# Minibinder variants against a Bacillaceae nucleotidyltransferase domain-containing protein

The binder covers a patch of β-sheet, together with the end of an adjoining loop, on a nucleotidyltransferase domain-containing protein from Bacillaceae. This surface offers exposed backbone and a mixture of charged, polar and hydrophobic side chains. All complexes described here are models, and every binding outcome is a prediction drawn from them, not a measurement.

Target sequence: MKLENWRKALETFLKDWQGRDEVVGALVCGSYVTGHPSERSDIDVHIILSNDVTWRERGNQIIDGFLIEYFANPPGQIRHYFQDDFNKHRTMSMVQFQTEEILFDYTGIIKELKLEAYGWLKKNY

Starting minibinder, 64 residues: PPPRRMERVYRVSVYDRAGRRVVLDGPSAFTDDADADAWFAAYGRRYFPLGYLVVLVSTMEPVQ

Predicted structure:
């Protein structure tokens, strides 16, 4: 298994995204981050867009033999996922966002969103 | 003037390993998210093994 090479593939993937003015942060998760990879493991990347963006994107690609799946969302969409999960008595989006590893956070928005996710998780029904 | 109405539009694109757009033999624009997800998955099954980039973009656009 090429554990150190997955971060190189991630850096290659992120290079195009980090040059965009509307990209303000990124997080990563998946089995490589948790330390339990297999040959079919993926790298899940969450790209955080600026507040004024009205689009979102998802895609997938193999880079250097690593499967990369990505989602690009503005903060409003992420907050929508938190609210929607809360309304359905689910916690997946909040727990997932809390546990993702920060790659970069240019504006502090990811720190803010992690605090919001924690706040949702502490609420009583 | 009438109020501006917005709708969510989904677009699927595929790019080869050289970054060139692939001409798709099926639909690439949708207003139904389930249709968009199904075609994204179908194009993914065809093109992802070739190392191609398969992308789904969702935007808010004025109703025409």
């Amino acid at each position: 298994m090429k554990l150190e090479n997955w971060r190189k593939a991630l850096e290659t993937f992120l290079k195009d995204w980090q040059g965009r003015d509307e990209v303000v942060g990124a997080l990563v998760c998946g089995s490589y981050v948790t330390g339990h990879p297999s040959e079919r493991s993926d790298i899940d990347v969450h790209i955080i867009l600026s507040n004024d963006v009205t689009w979102r994107e998802r895609g997938n690609q193999i880079i250097d033999g690593f499967l990369i799946e990505y989602f690009a969302n503005p903060p409003g969409q992420i907050r929508h996922y938190f609210q929607d999960d809360f309304n359905k008595h689910r916690t997946m989006s909040m727990v997932q966002f809390q546990t993702e590893e920060i790659l970069f956070d240019y504006t502090g928005i990811i720190k803010e969103l992690k605090l919001e996710a924690y706040g949702w998780l502490k609420k009583n029904y | 003037p009438p109020p501006r109405r917005m709708e969510r539009v989904y677009r699927v694109s595929v790019y080869d390993r050289a970054g060139r757009r692939v001409v798709l033999d099926g639909p690439s624009a949708f207003t139904d998210d389930a249709d968009a997800d199904a075609w994204f998955a179908a194009y993914g099954r065809r093109y992802f093994p070739l190392g191609y980039l398969v992308v789904l973009v969702s935007t808010m656009e004025p109703v025409q």

The binder's second strand runs alongside a target strand, with binder V54, L56 and S58 forming backbone hydrogen bonds to target N60, R58 and R56, respectively. The binder's helix brings F40 and F48 against the same sheet. Each design is made from and compared with the baseline, the best design up to that point. Mutations always belong to the binder.

(1) F48H replaces a helix phenylalanine that lies against target N60, Q61, I62 and L67. Predicted binding is essentially unchanged, and the baseline stays. Histidine retains the contacts with target I62 and L67, suggesting that a smaller, more polar ring serves about as well.

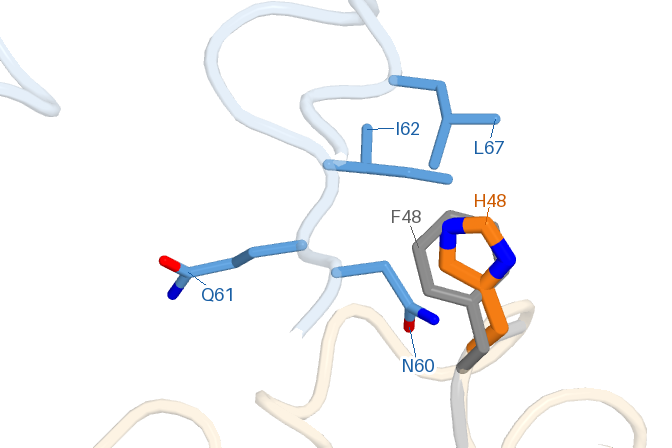
F48H beside target N60, Q61, I62 and L67, with the old side chain gray, the new one orange and target residues blue. Each close-up shows one of several predicted models, with close polar atoms joined by dashes; some don't hold up in repeat predictions, and the text doesn't count them.

(2) L56E puts an acid in place of a strand leucine that rests against target R58. Computed binding goes down, and the mutation is dropped. The model cannot place this variant reliably. Although glutamate could pair with arginine, nonpolar contact with the arginine's long stem may matter more.

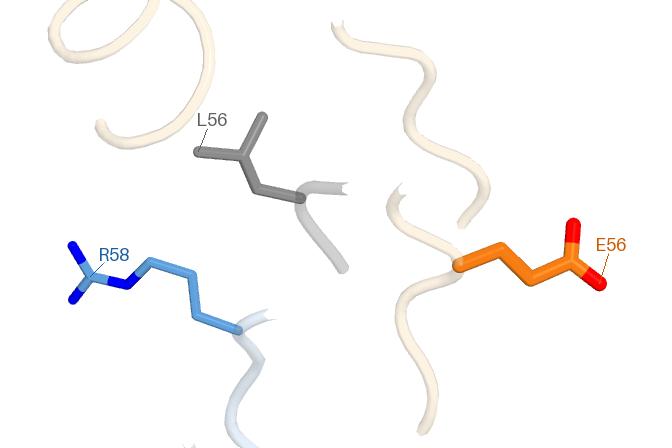
L56E near target R58, with the variant laid onto the baseline's pose.

(3) F48R exchanges the ring touching target N60, Q61, I62 and L67 for a long, positively charged side chain. Predicted binding is much stronger, and this design becomes the baseline. Arginine hydrogen-bonds to target N60 while still touching I62 and L67, and the backbone of binder G51 gains a hydrogen bond to target Q61. The benefit probably comes from adding polar bonds while preserving hydrophobic contact.

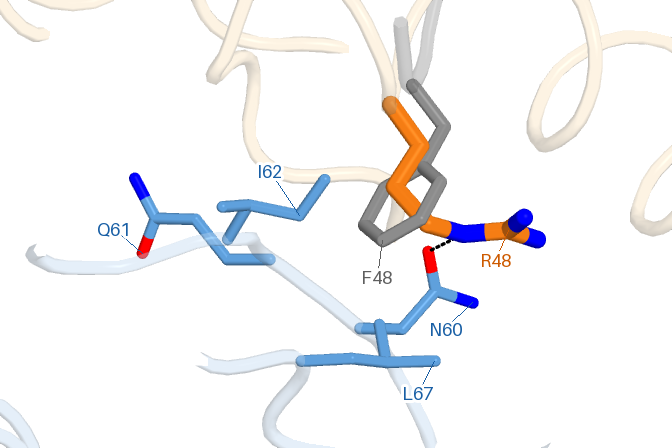
F48R with target N60, Q61, I62 and L67.

(4) F40E and V55H alter a helix residue covering target R58 and G59 and a strand residue touching target E57. The design scores far below the baseline and is set aside. No dependable complex emerges. Loss of the aromatic cover or of a strand-favoring valine could be responsible, but the two effects cannot be separated.

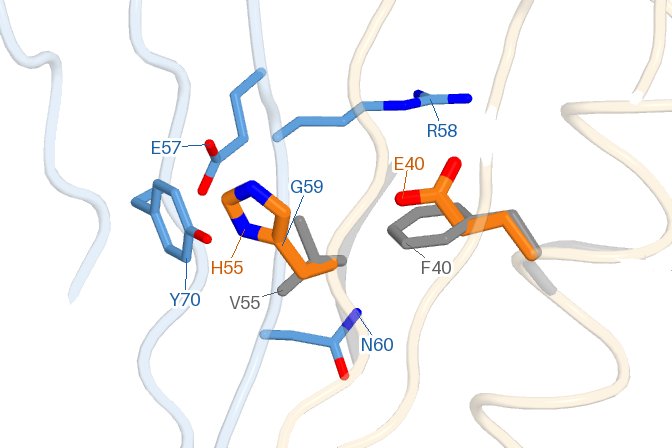
F40E and V55H, superimposed on the baseline's pose, with target E57, R58, G59, N60 and Y70.

(5) R48W replaces the arginine that bonds to target N60 and touches I62 and L67, while L53S shortens a strand residue lying against target Q61. Together they are predicted to impair binding, so neither is kept. Both new residues hydrogen-bond to target N60, serine to its backbone. However, binder position 48 leaves target I62 and L67, and binder G51 loses its bond to target Q61, which may outweigh the gain.

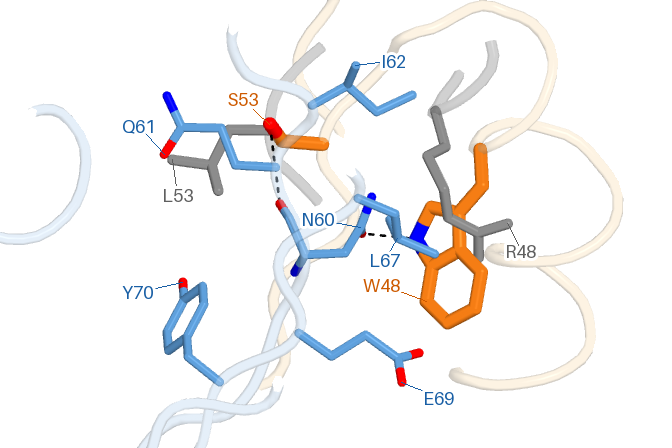
R48W and L53S among target N60, Q61, I62, L67, E69 and Y70.

(6) G51A adds a methyl group to the loop residue whose backbone bonds to target Q61, and V55L lengthens the side chain against target E57. Computed binding holds roughly level, leaving the baseline in place. Both interactions survive, and binder L53 now reaches target Y70. These modest nonpolar enlargements appear to be tolerated together.

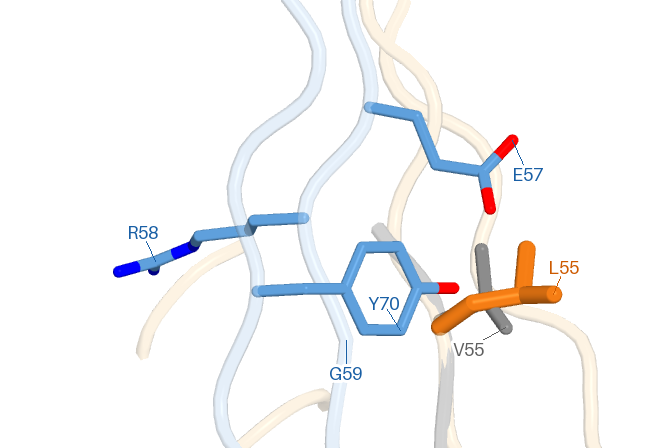
V55L with target E57, R58, G59 and Y70.

(7) L56V trims the leucine that meets target R58 through both backbone and side chain. The design scores about the same as the baseline and is not adopted. Valine preserves both interactions, as might be expected of a nonpolar residue well suited to strands.

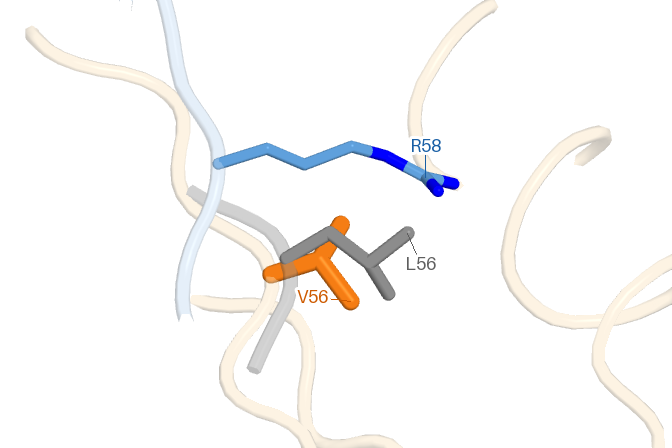
L56V next to target R58.

(8) V54R introduces a charge at the strand valine whose backbone pairs with target N60. The variant is predicted to bind far more weakly and is discarded. Its position on the target is uncertain. Since the original contact is through the backbone, the bulky arginine may act indirectly by disturbing how the strand sits.

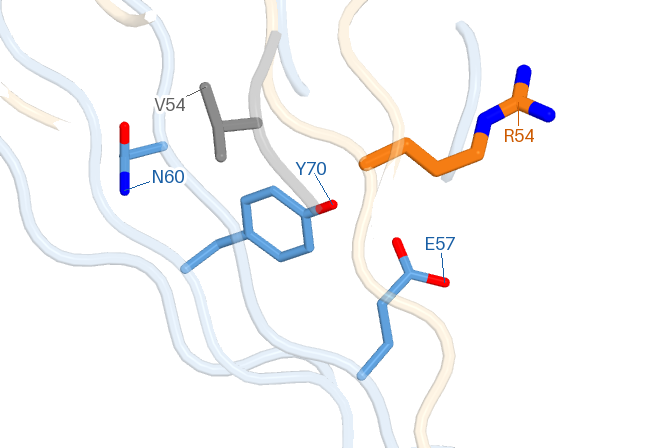
V54R overlaid on the baseline's pose, near target E57, N60 and Y70.

(9) L53R replaces the leucine against target Q61. Predicted binding changes little, and the baseline stands. Arginine still touches target Q61 and hydrogen-bonds to Y70, while target N60 gains contact with binder R48 and bonds to the backbones of binder Y52 and V54. These gains may be offset as binder R48 leaves target I62 and binder G51 loses its bond to target Q61.

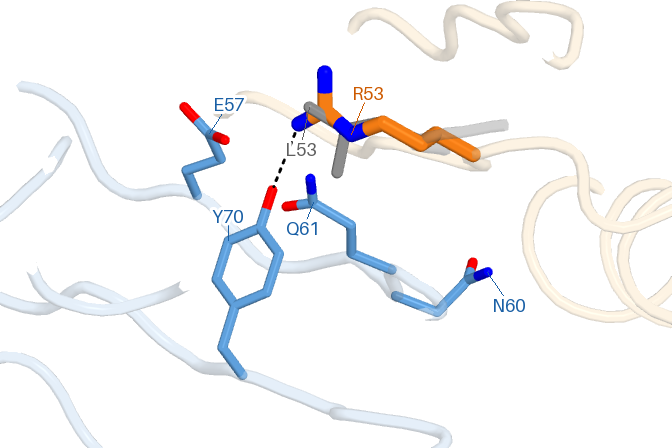
L53R with target E57, N60, Q61 and Y70.

(10) F40Y adds a hydroxyl to the ring over target R58 and G59, and L53A cuts back the side chain against target Q61. Predicted binding is weaker, and both are dropped. Tyrosine keeps the ring's contacts and hydrogen-bonds to target N60, and alanine still touches target Q61, but the bond from binder G51 disappears. That loss may contribute, though neither mutation can be singled out.

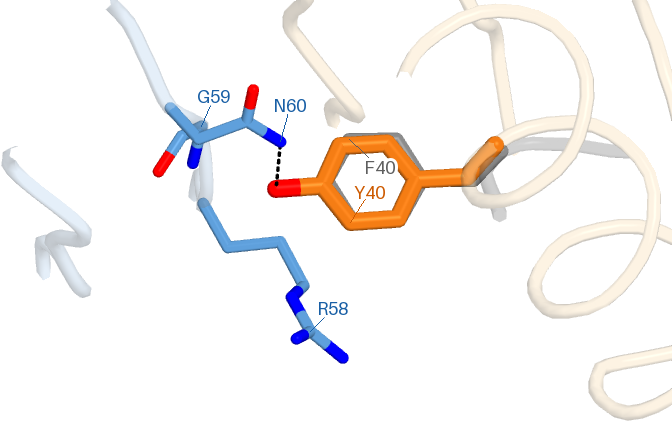
F40Y beside target R58, G59 and N60.

(11) L56D substitutes a short acid for the leucine paired with target R58. Computed binding falls sharply, so leucine stays. The model finds no reliable arrangement. As with glutamate, nonpolar contact is probably lost, and aspartate's poor fit to β-strands may explain the larger penalty.

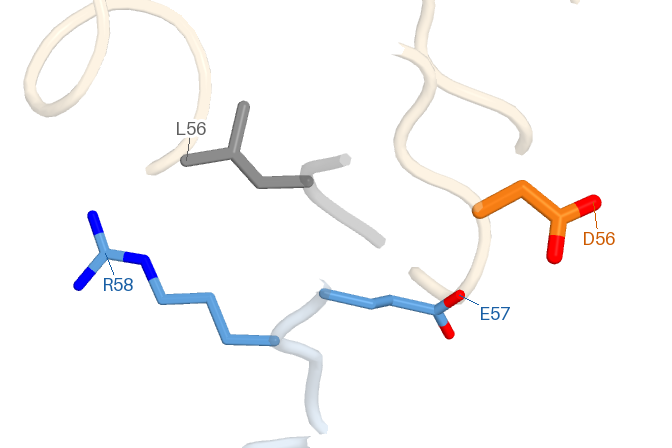
L56D placed on the baseline's pose, with target E57 and R58.

(12) Y52T changes a loop tyrosine that only grazes target N60 and Q61. The design scores below the baseline and is not retained. Threonine is similarly peripheral, but binder R48 gains contact with target N60 while binder G51 loses its bond to target Q61. The tyrosine may therefore help to shape the loop.

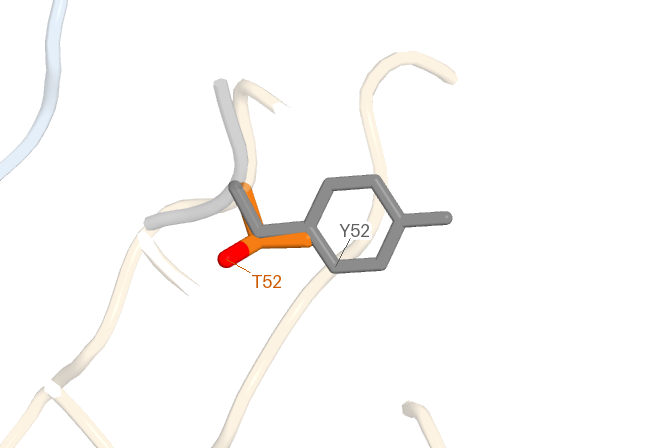
Y52T, with no target residue close enough to be drawn.

(13) L56F puts an aromatic ring in place of the leucine against target R58. This is predicted to improve binding, and the mutation joins F48R in the baseline. The backbone bond and side-chain contact persist, with no new partner to explain the gain. A flat ring plausibly covers the arginine better than leucine or valine does.

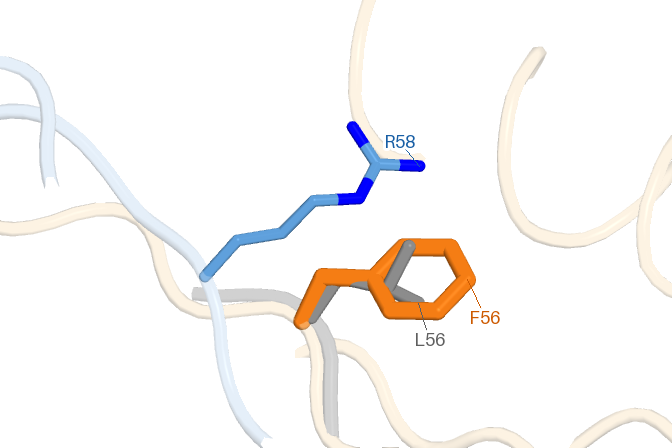
L56F next to target R58.

(14) L53V shortens a leucine that touches target Q61 and Y70 in this baseline, and S58Q enlarges the serine that lies against target R56 and pairs with its backbone. Predicted binding is much weaker, and the pair is rejected. No trustworthy placement is found. Glutamine might crowd one end of the paired strand, or valine might lack reach at the other.

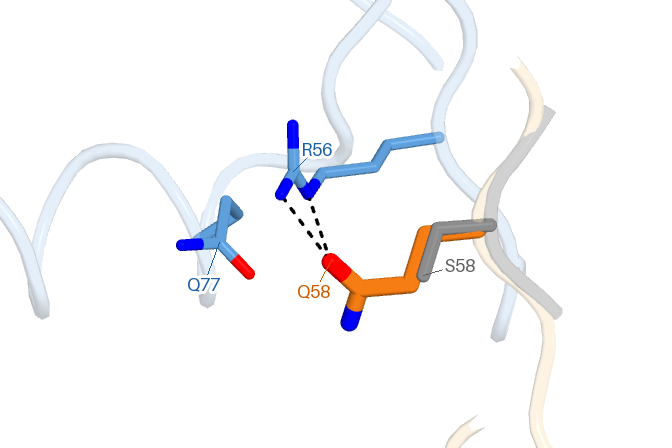
S58Q with target R56 and Q77.

(15) T59L replaces the strand threonine resting against target W55. The design scores far below the baseline, and threonine is kept. The complex is too uncertain for contacts to explain this, although a small, β-branched residue may fit beside the tryptophan better than leucine.

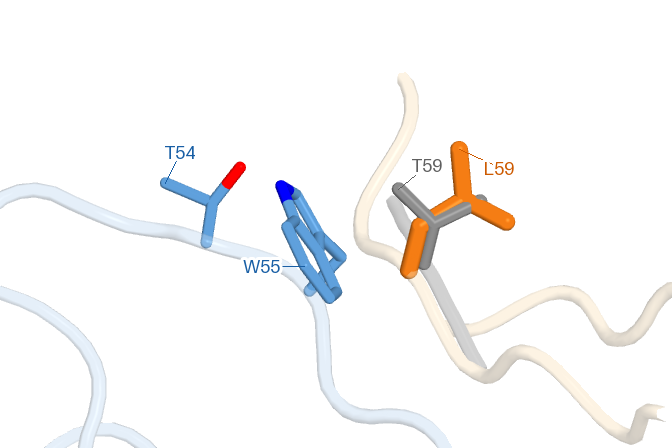
T59L beside target T54 and W55.

(16) D33E and G44T change two helix residues that have no consistent contact with the target. Computed binding goes up, and both enter the baseline. Binder E33 just brushes target R56, as binder T44 does target N60, so contacts explain little. Charge attraction to the arginine or a steadier helix without glycine could contribute, but neither mutation is tested alone.

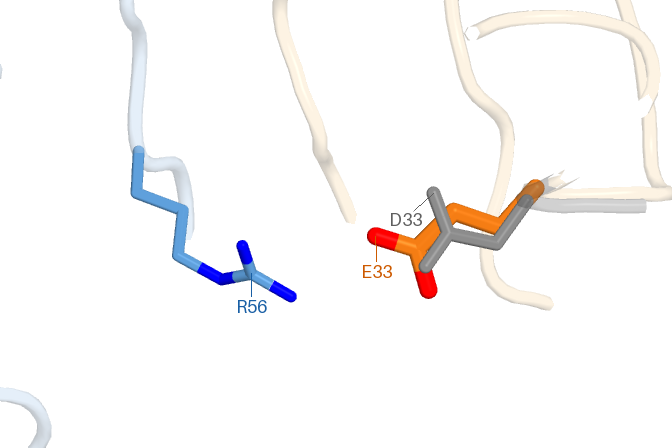
D33E near target R56.

(17) V55N makes the valine against target E57 polar, and M60Y replaces a strand methionine that only skims target T54. The variant is predicted to bind much more weakly and is not carried forward. It cannot be positioned with confidence. As in design 4, a polar residue at binder position 55 may weaken the strand, but the accompanying mutation again clouds the cause.

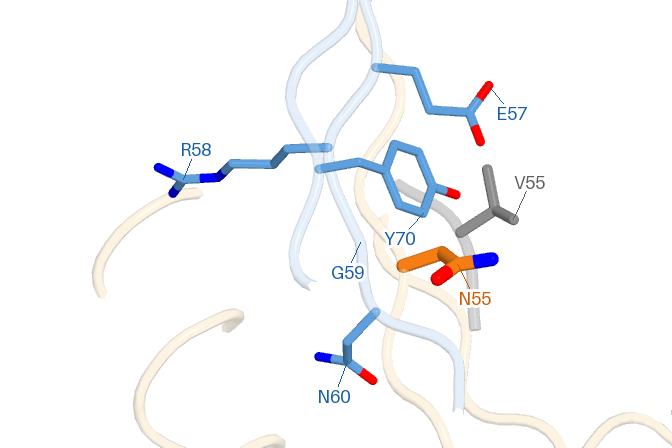
V55N with target E57, R58, G59, N60 and Y70.

(18) L53F exchanges the leucine against target Q61 for an aromatic residue. Computed binding goes down, and the baseline is unchanged. Phenylalanine still touches target Q61, but binder G51 no longer bonds to it. The rigid ring may shift the neighboring loop without supplying the compensating bonds that arginine does.

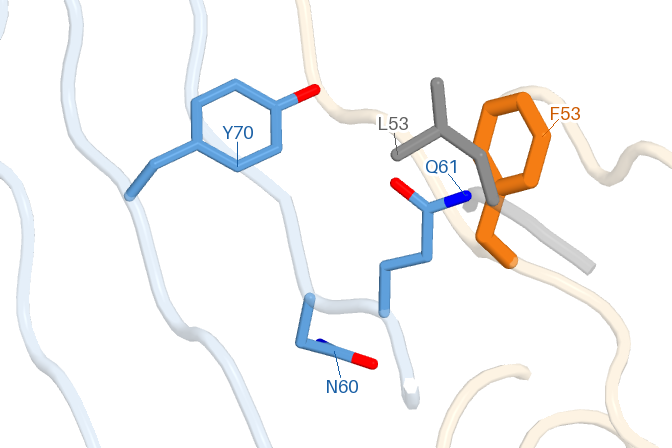
L53F with target N60, Q61 and Y70.

The best design overall is design 16, which carries D33E, G44T, F48R and L56F. Its predicted binding is far stronger than that of the start, and its interface is modeled with confidence. The model includes a salt bridge from binder D37 to target R58, while binder R8 remains near the like-charged target R56.

Final sequence: PPPRRMERVYRVSVYDRAGRRVVLDGPSAFTDEADADAWFAAYTRRYRPLGYLVVFVSTMEPVQ

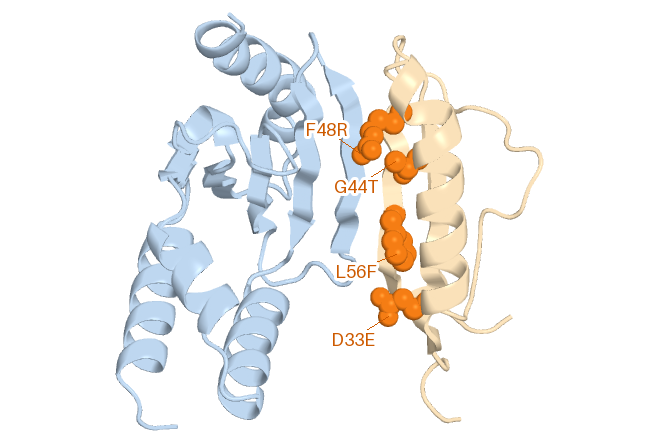
The whole final complex, with the target pale blue, the binder pale orange and side chains that differ from the start as orange spheres.

For this target, the predictions favor a binder strand whose positions 54, 56 and 58 pair with the backbone of target N60, R58 and R56, supported by a helix over the sheet. The clearest preferences are arginine at binder position 48, which bonds to target N60 while touching I62 and L67, and a nonpolar residue at binder position 56, with phenylalanine the best of those tried. The favored binder also keeps F40 over target R58 and G59, an aliphatic residue at 55, valines at 54 and 57, and small side chains at 58 and 59. Leucine or arginine suits binder position 53, and binder Y52 seems to support the loop's bond to target Q61.

The predictions disfavor acids at binder position 56, as well as V54R, T59L, Y52T and L53F. Evidence against F40E, S58Q and polar residues at binder position 55 is less certain because it comes from paired mutations. Added hydrogen bonds do not reliably improve predicted binding when existing contacts are given up in exchange.